Nanobody variants against protein pyrBI

The site on protein pyrBI from Eubacteriales poses a problem of mixed chemistry. Acidic and basic side chains lie among nonpolar ones across a helix, a strand and nearby loops, so a binder has to cover hydrophobic surface while accommodating charged and hydrogen-bonding groups.

Target sequence: MRRITSACLLQTMRFDNLNGENPEQELEIYCKKLDMKKAAYAIEEKTVQPGGALVVKIKRQYNQYKTDGYLE

Starting nanobody (VHH): QLQLVESGGGLVQPGGSLRLSCAASGFTFSHFAMAWVRQPHGKGLEYIATINPVGSSTWYSDSVKGRFTISRDNAKNTLYLQMNSLKPEDTAMYYCAKTYWILGEDGTFQYKGQGTQVTVSS

Folding the sequences together gives this model.
């Protein structure tokens, strides 16, 4: 069985503005969780939708694997 | 093209304060973590502070923790370093850097521009 030696996740997330939530604040909370895990990441796209929801695409480290330039 | 321009350095007495600025252009500043690194004369580079893309998390080396504060203004594409209680050991060329990592293991960063010299002496 081959061992994974490097990896990266490309992840698209939607933060709704329902229930009194602030999408920008929710993004800050999510990023803080990544920082607490010491995961490397970069925001690829961040788009405000009609109606105020926020769609964010990120590249991030997966499960402590080396990212090998994939975040670039 | 990517540019990082540091400013705010100078000569200051021990115990003094300085505020460094770094103007960024050529990339989407708010999408990346940023760092301050310094190079004392004749020595290697030292990471001293980092800040995540949205500005909600920071890291400091033990050598500056409690004395320096990193911050960013994503609306102005500017990174800051507030330096208080300066010591002669803080004398170095200071550079800002674009990075992916709050504590660098697999981080990549670029140094652009001249850096800004900070000299702490009586």

All structures and effects on binding are computed, not measured, and reflect a prediction model's assessment of the interface. Numbering is sequential along each chain rather than by an antibody scheme. Mutations are in the binder, as are residues not assigned to the target.

Variant 1. The predicted affinity conferred by Q110S roughly equals that of the starting design. Neither Gln110 nor the shorter serine makes lasting contact with the target, which probably explains the indifference. The starting design is retained.

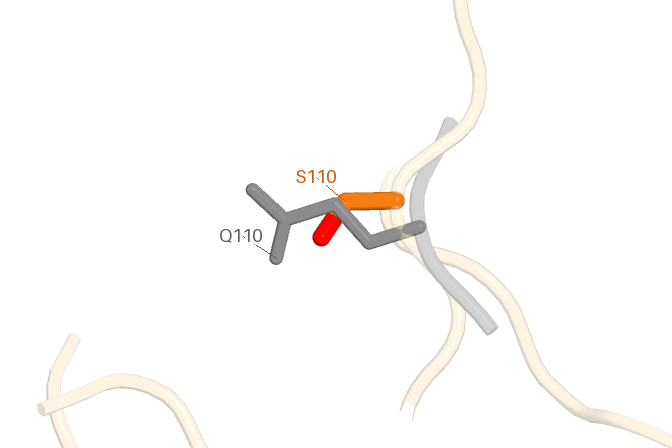
Q110S, with no target residue near enough to draw; close-ups show the old side chain in gray, the new in orange and target residues in blue. Throughout, dashed lines are the polar contacts of just the one model drawn; the discussion ignores those that don't recur across predictions.

Variant 2. H31Y makes the nanobody a worse predicted binder and is dropped. His31 hydrogen-bonds to the backbone of target Ile43 and rests against target Ile43 and Glu45. With tyrosine, no reliable binding mode emerges; the larger ring may fit poorly along this strand.

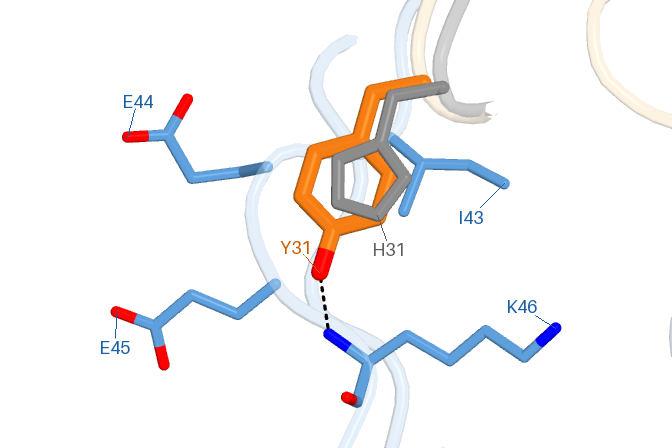
H31Y beside target Ile43, Glu44, Glu45 and Lys46.

Variant 3. It seems that I102N and L103Q together are unfavorable to predicted binding, and neither is kept. Ile102 only grazes target Asp35, and Leu103 target Lys38, yet the polar pair leaves the complex uncertain. Nonpolar character may matter in this loop, although the two effects cannot be separated.

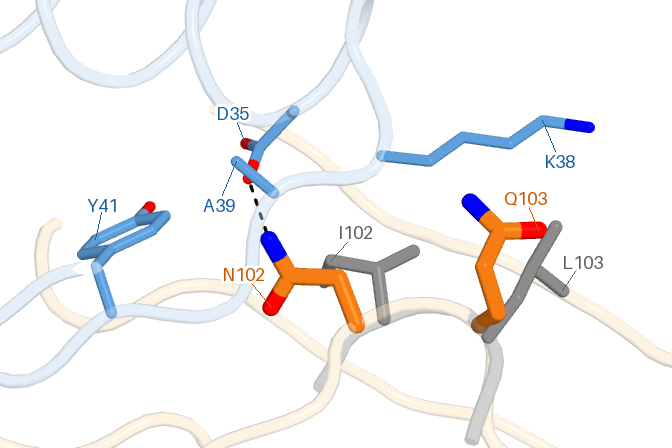
I102N and L103Q near target Asp35, Lys38, Ala39 and Tyr41.

Variant 4. The computed affinity conferred by S57K with Y100D falls far below that of the starting design. Ser57 hydrogen-bonds to target Asp35, while Tyr100 pairs its backbone with target Tyr41 and covers target Ala42 and Leu71. The rejected variant puts a charge at both positions and cannot be placed reliably.

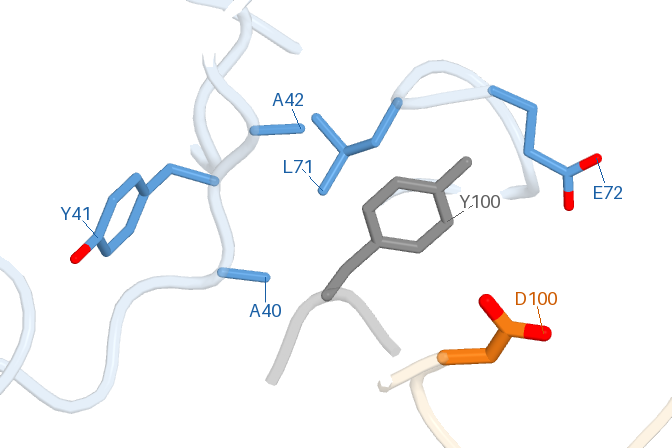
Y100D laid onto the earlier pose, near target Tyr41, Ala42 and Leu71.

Variant 5. W101I makes the nanobody bind better in the prediction, and this becomes the best design so far. Trp101 lies against target Lys38, Ala39 and Ala40; isoleucine keeps the alanine contacts. Tyr100 gains packing against target Ala40, and Ile102 against target Asp35, suggesting that the smaller side chain lets its neighbors settle closer.

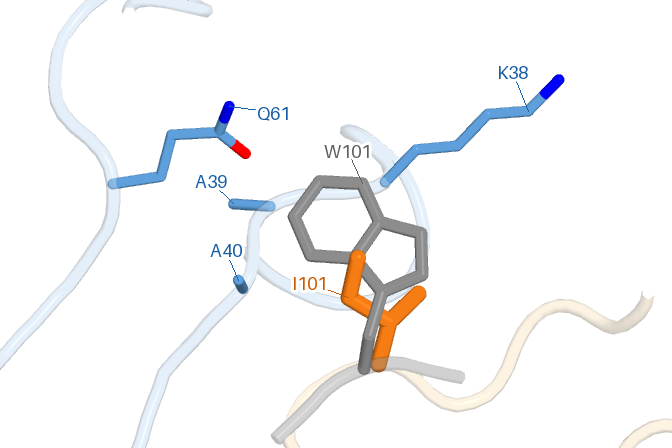
W101I beside target Lys38, Ala39, Ala40 and Gln61.

Variant 6. H31M and S57K, placed in the best design so far, appear highly unfavorable to modelled binding and are discarded. They replace residues that hydrogen-bond to target Ile43 and Asp35, respectively, and no dependable arrangement results. This pair alone cannot apportion the loss.

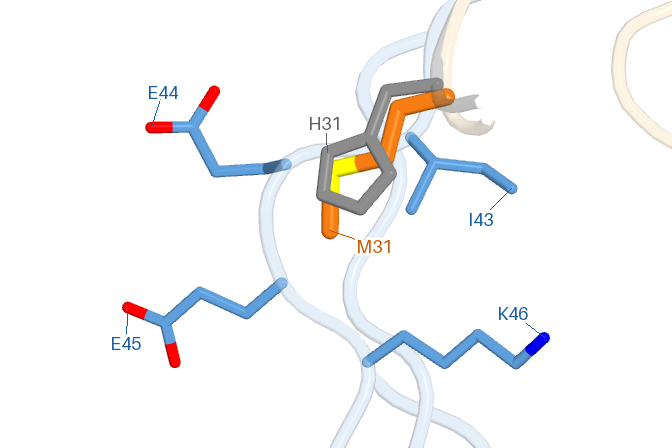
H31M laid onto the earlier pose, beside target Ile43 to Lys46.

Variant 7. The expected affinity with H31I and P53L trails far behind that of the best design so far. His31 and Pro53 meet the same target strand, at Ile43 and Tyr41, whereas the variant's placement is unresolved. Losing either histidine's polar ring or proline's rigidity could be responsible.

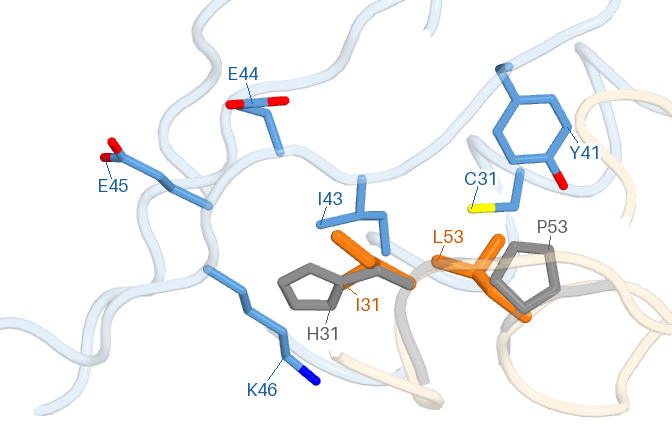
H31I and P53L laid onto the earlier pose, near target Cys31, Tyr41 and Ile43.

Variant 8. S56D is predicted to make the nanobody bind far worse and is dropped. Ser56 sits against target Glu28 on the helix. An aspartate there would bring two negative charges together, a plausible reason why no clear binding mode is found.

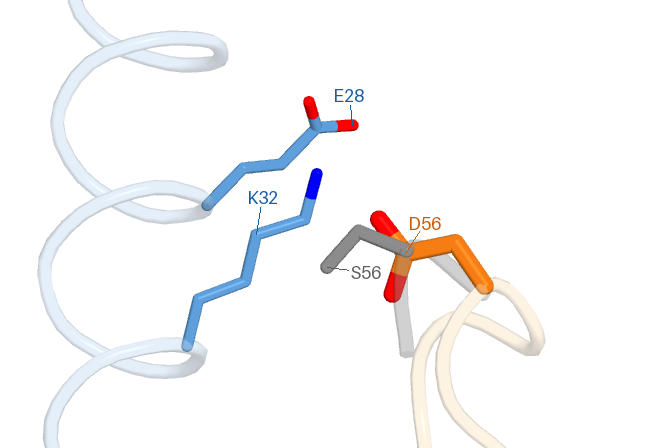
S56D near target Glu28 and Lys32.

Variant 9. It seems that I102R is strongly unfavorable to computed binding, so Ile102 stays. Isoleucine leans on target Asp35, and although arginine could in principle pair with that acid, the complex becomes ill defined. Its length, or its charge near target Lys38, may be the obstacle.

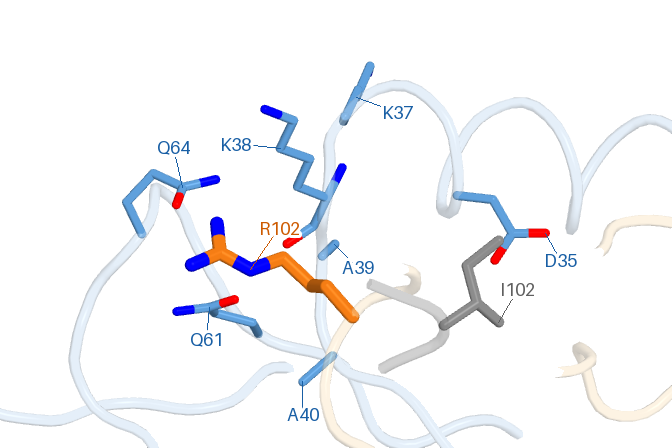
I102R laid onto the earlier pose, near target Asp35, Lys37 and Lys38.

Variant 10. The predicted affinity conferred by S57K alone lies far below that of the best design so far. Serine's short hydroxyl side chain bonds to target Asp35; lysine gives no trustworthy pose, perhaps because it is too long despite its complementary charge. This mutation could suffice to explain variants 4 and 6, leaving the effects of Y100D and H31M unknown.

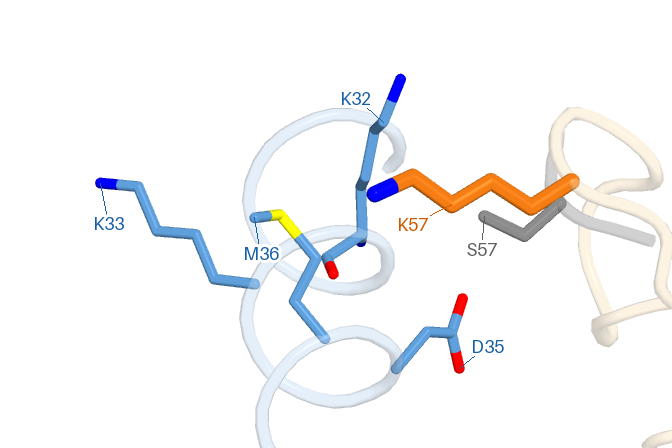
S57K laid onto the earlier pose, near target Lys32, Lys33, Asp35 and Met36.

Variant 11. Q110Y makes little difference to modelled binding and is not carried forward. Gln110 has no persistent target partner, and tyrosine only brushes target Thr67 and Glu72, apparently too lightly to matter.

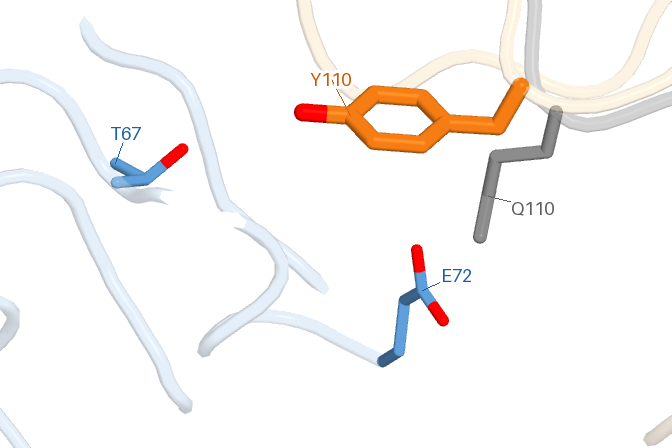
Q110Y near target Thr67 and Glu72.

Variant 12. I102H appears highly unfavorable to predicted binding and is rejected. Histidine keeps the contact with target Asp35, adds a hydrogen bond to it and reaches target Lys38 and Ala39. His31, Asn52 and Tyr100 also gain contacts. However, Tyr100 loses its backbone bond to target Tyr41 and its packing against target Ala40, which may outweigh all the additions.

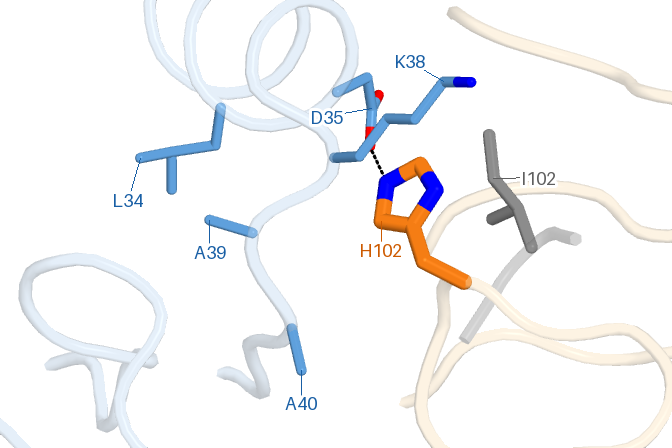
I102H near target Asp35, Lys38 and Ala39, with the old binder laid onto the new pose.

Variant 13. The computed affinity conferred by V54F with L103I exceeds that of the best design so far, and both are carried forward. Phe54 meets target Leu27, Glu28 and Cys31, as valine does, and Ile103 takes over leucine's contact with target Lys38. Gln110 gains a hydrogen bond to target Glu72. The aromatic ring may cover the helix more fully, but this comparison cannot credit either mutation alone.

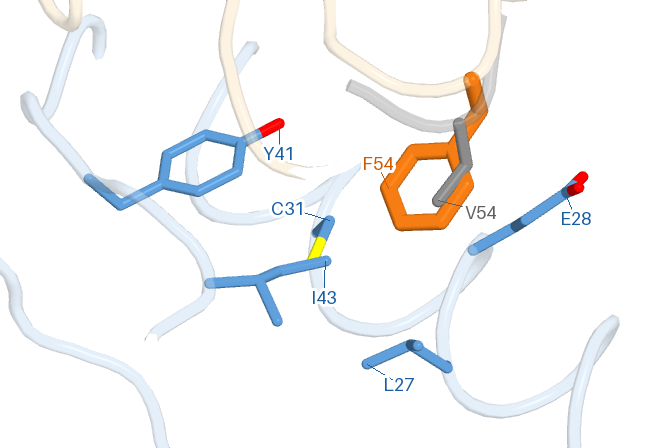
V54F beside target Leu27, Glu28, Cys31, Tyr41 and Ile43.

Variant 14. F54H makes the nanobody a far worse predicted binder and is dropped. Phenylalanine's seat on target Leu27, Glu28 and Cys31 gives way to an uncertain complex. A ring alone seems insufficient, and histidine is probably too polar for this patch.

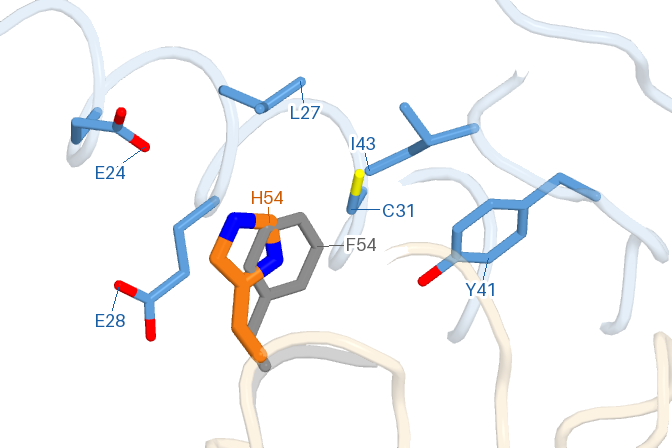
F54H near target Glu24, Leu27, Glu28 and Cys31.

Variant 15. It seems that H31W with N52S is very unfavorable to modelled binding, and neither is kept. Trp31 retains backbone pairing with target Ile43 and spreads over target Glu44, Glu45 and Lys46, but lacks histidine's additional bond to the target backbone. Ser52 bonds to target Asp35 as asparagine does, while Gln110 loses its bond to target Glu72. Wider contact may not replace precise hydrogen bonding, though either mutation could be at fault.

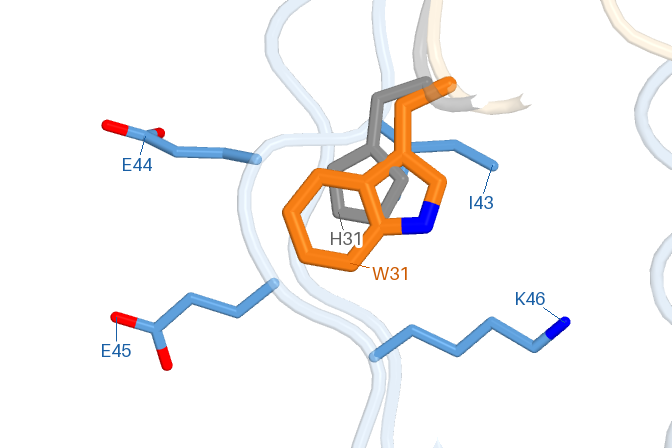
H31W beside target Ile43, Glu44, Glu45 and Lys46.

Variant 16. The predicted affinity conferred by Q110S exceeds that of the best design so far, and the mutation is adopted. Gln110 here touches and hydrogen-bonds to target Glu72, which serine scarcely reaches, so the contacts do not explain the gain. The same mutation is neutral in variant 1, suggesting that its effect depends on the surrounding sequence.

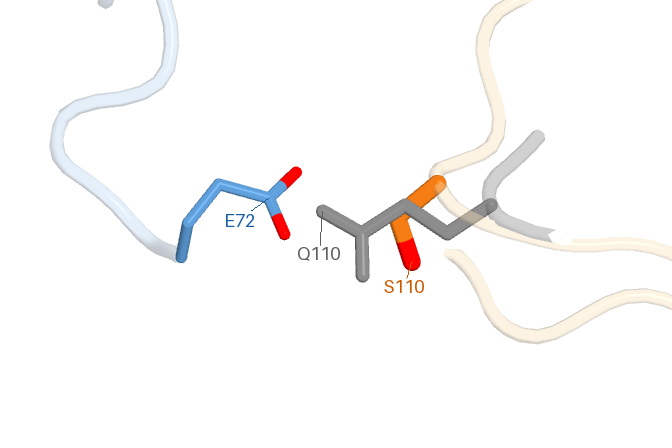
Q110S near target Glu72.

Variant 17. F54V is computed to make the nanobody bind worse, so Phe54 stays. Valine still touches target Leu27, Glu28 and Cys31, but Ser56 loses a hydrogen bond to target Glu28. This isolated reversal supports a contribution from phenylalanine itself, probably through fuller packing.

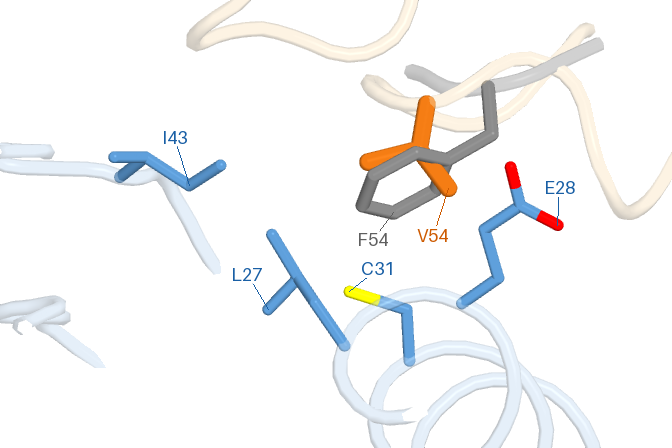
F54V beside target Leu27, Glu28, Cys31 and Ile43.

Variant 18. F54N appears strongly unfavorable to predicted binding and is discarded. With a small amide replacing the ring that covers target Leu27, Glu28 and Cys31, the binder finds no convincing position. Both polar replacements cost more than valine does, consistent with a need for hydrophobicity first and size second.

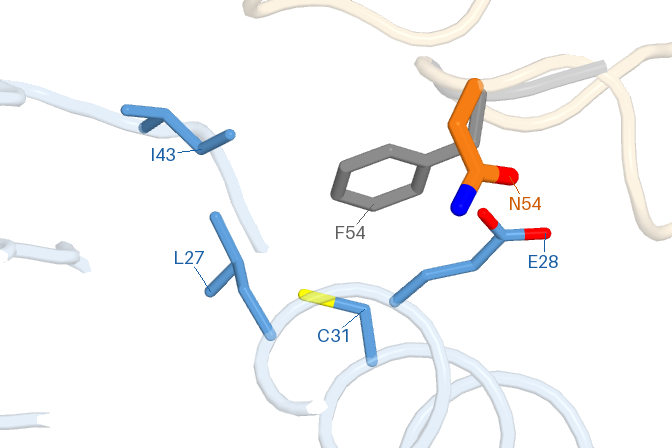
F54N laid onto the earlier pose, near target Leu27, Glu28, Cys31 and Ile43.

The best design overall is variant 16, which carries V54F, W101I, L103I and Q110S. It is predicted to bind far better than the starting design, and its interface is modelled with confidence.

Final sequence: QLQLVESGGGLVQPGGSLRLSCAASGFTFSHFAMAWVRQPHGKGLEYIATINPFGSSTWYSDSVKGRFTISRDNAKNTLYLQMNSLKPEDTAMYYCAKTYIIIGEDGTFSYKGQGTQVTVSS

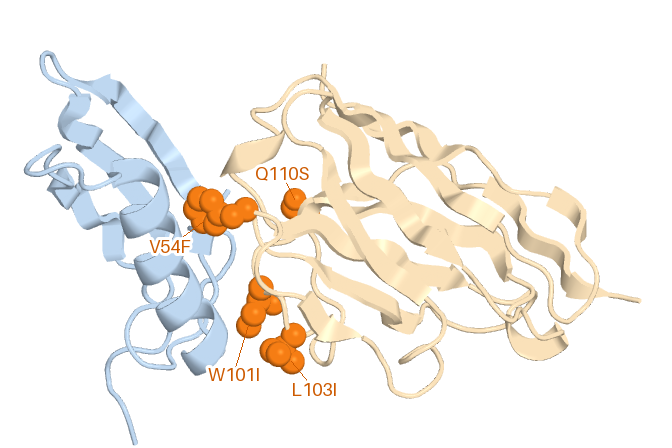
The final complex, with the target in pale blue, the binder in pale orange and side chains that differ from the start as orange spheres.

Against this target, the predictions favor a binder anchored to the strand by backbone hydrogen bonds, from His31 to target Ile43 and from Tyr100 to target Tyr41, with Phe32 and Pro53 packed alongside. Histidine is preferred to tyrosine at position 31. On the helix, they favor a large hydrophobic residue at binder position 54 and small, neutral hydrogen-bonding residues facing the acids: Ser56 at target Glu28, and Asn52 and Ser57 at target Asp35. Aliphatic side chains suit binder positions 101 to 103, over target Asp35 and Lys38 to Ala40, although L103I is never tested alone. Serine is favored at 110 once the other mutations are present.

The predictions disfavor polar residues at binder position 54, an acid at 56, lysine at 57, and arginine or histidine at 102. In these models, neither an opposite charge near target Asp35 nor a broader set of contacts substitutes for a close fit that preserves the bonds to the target backbone.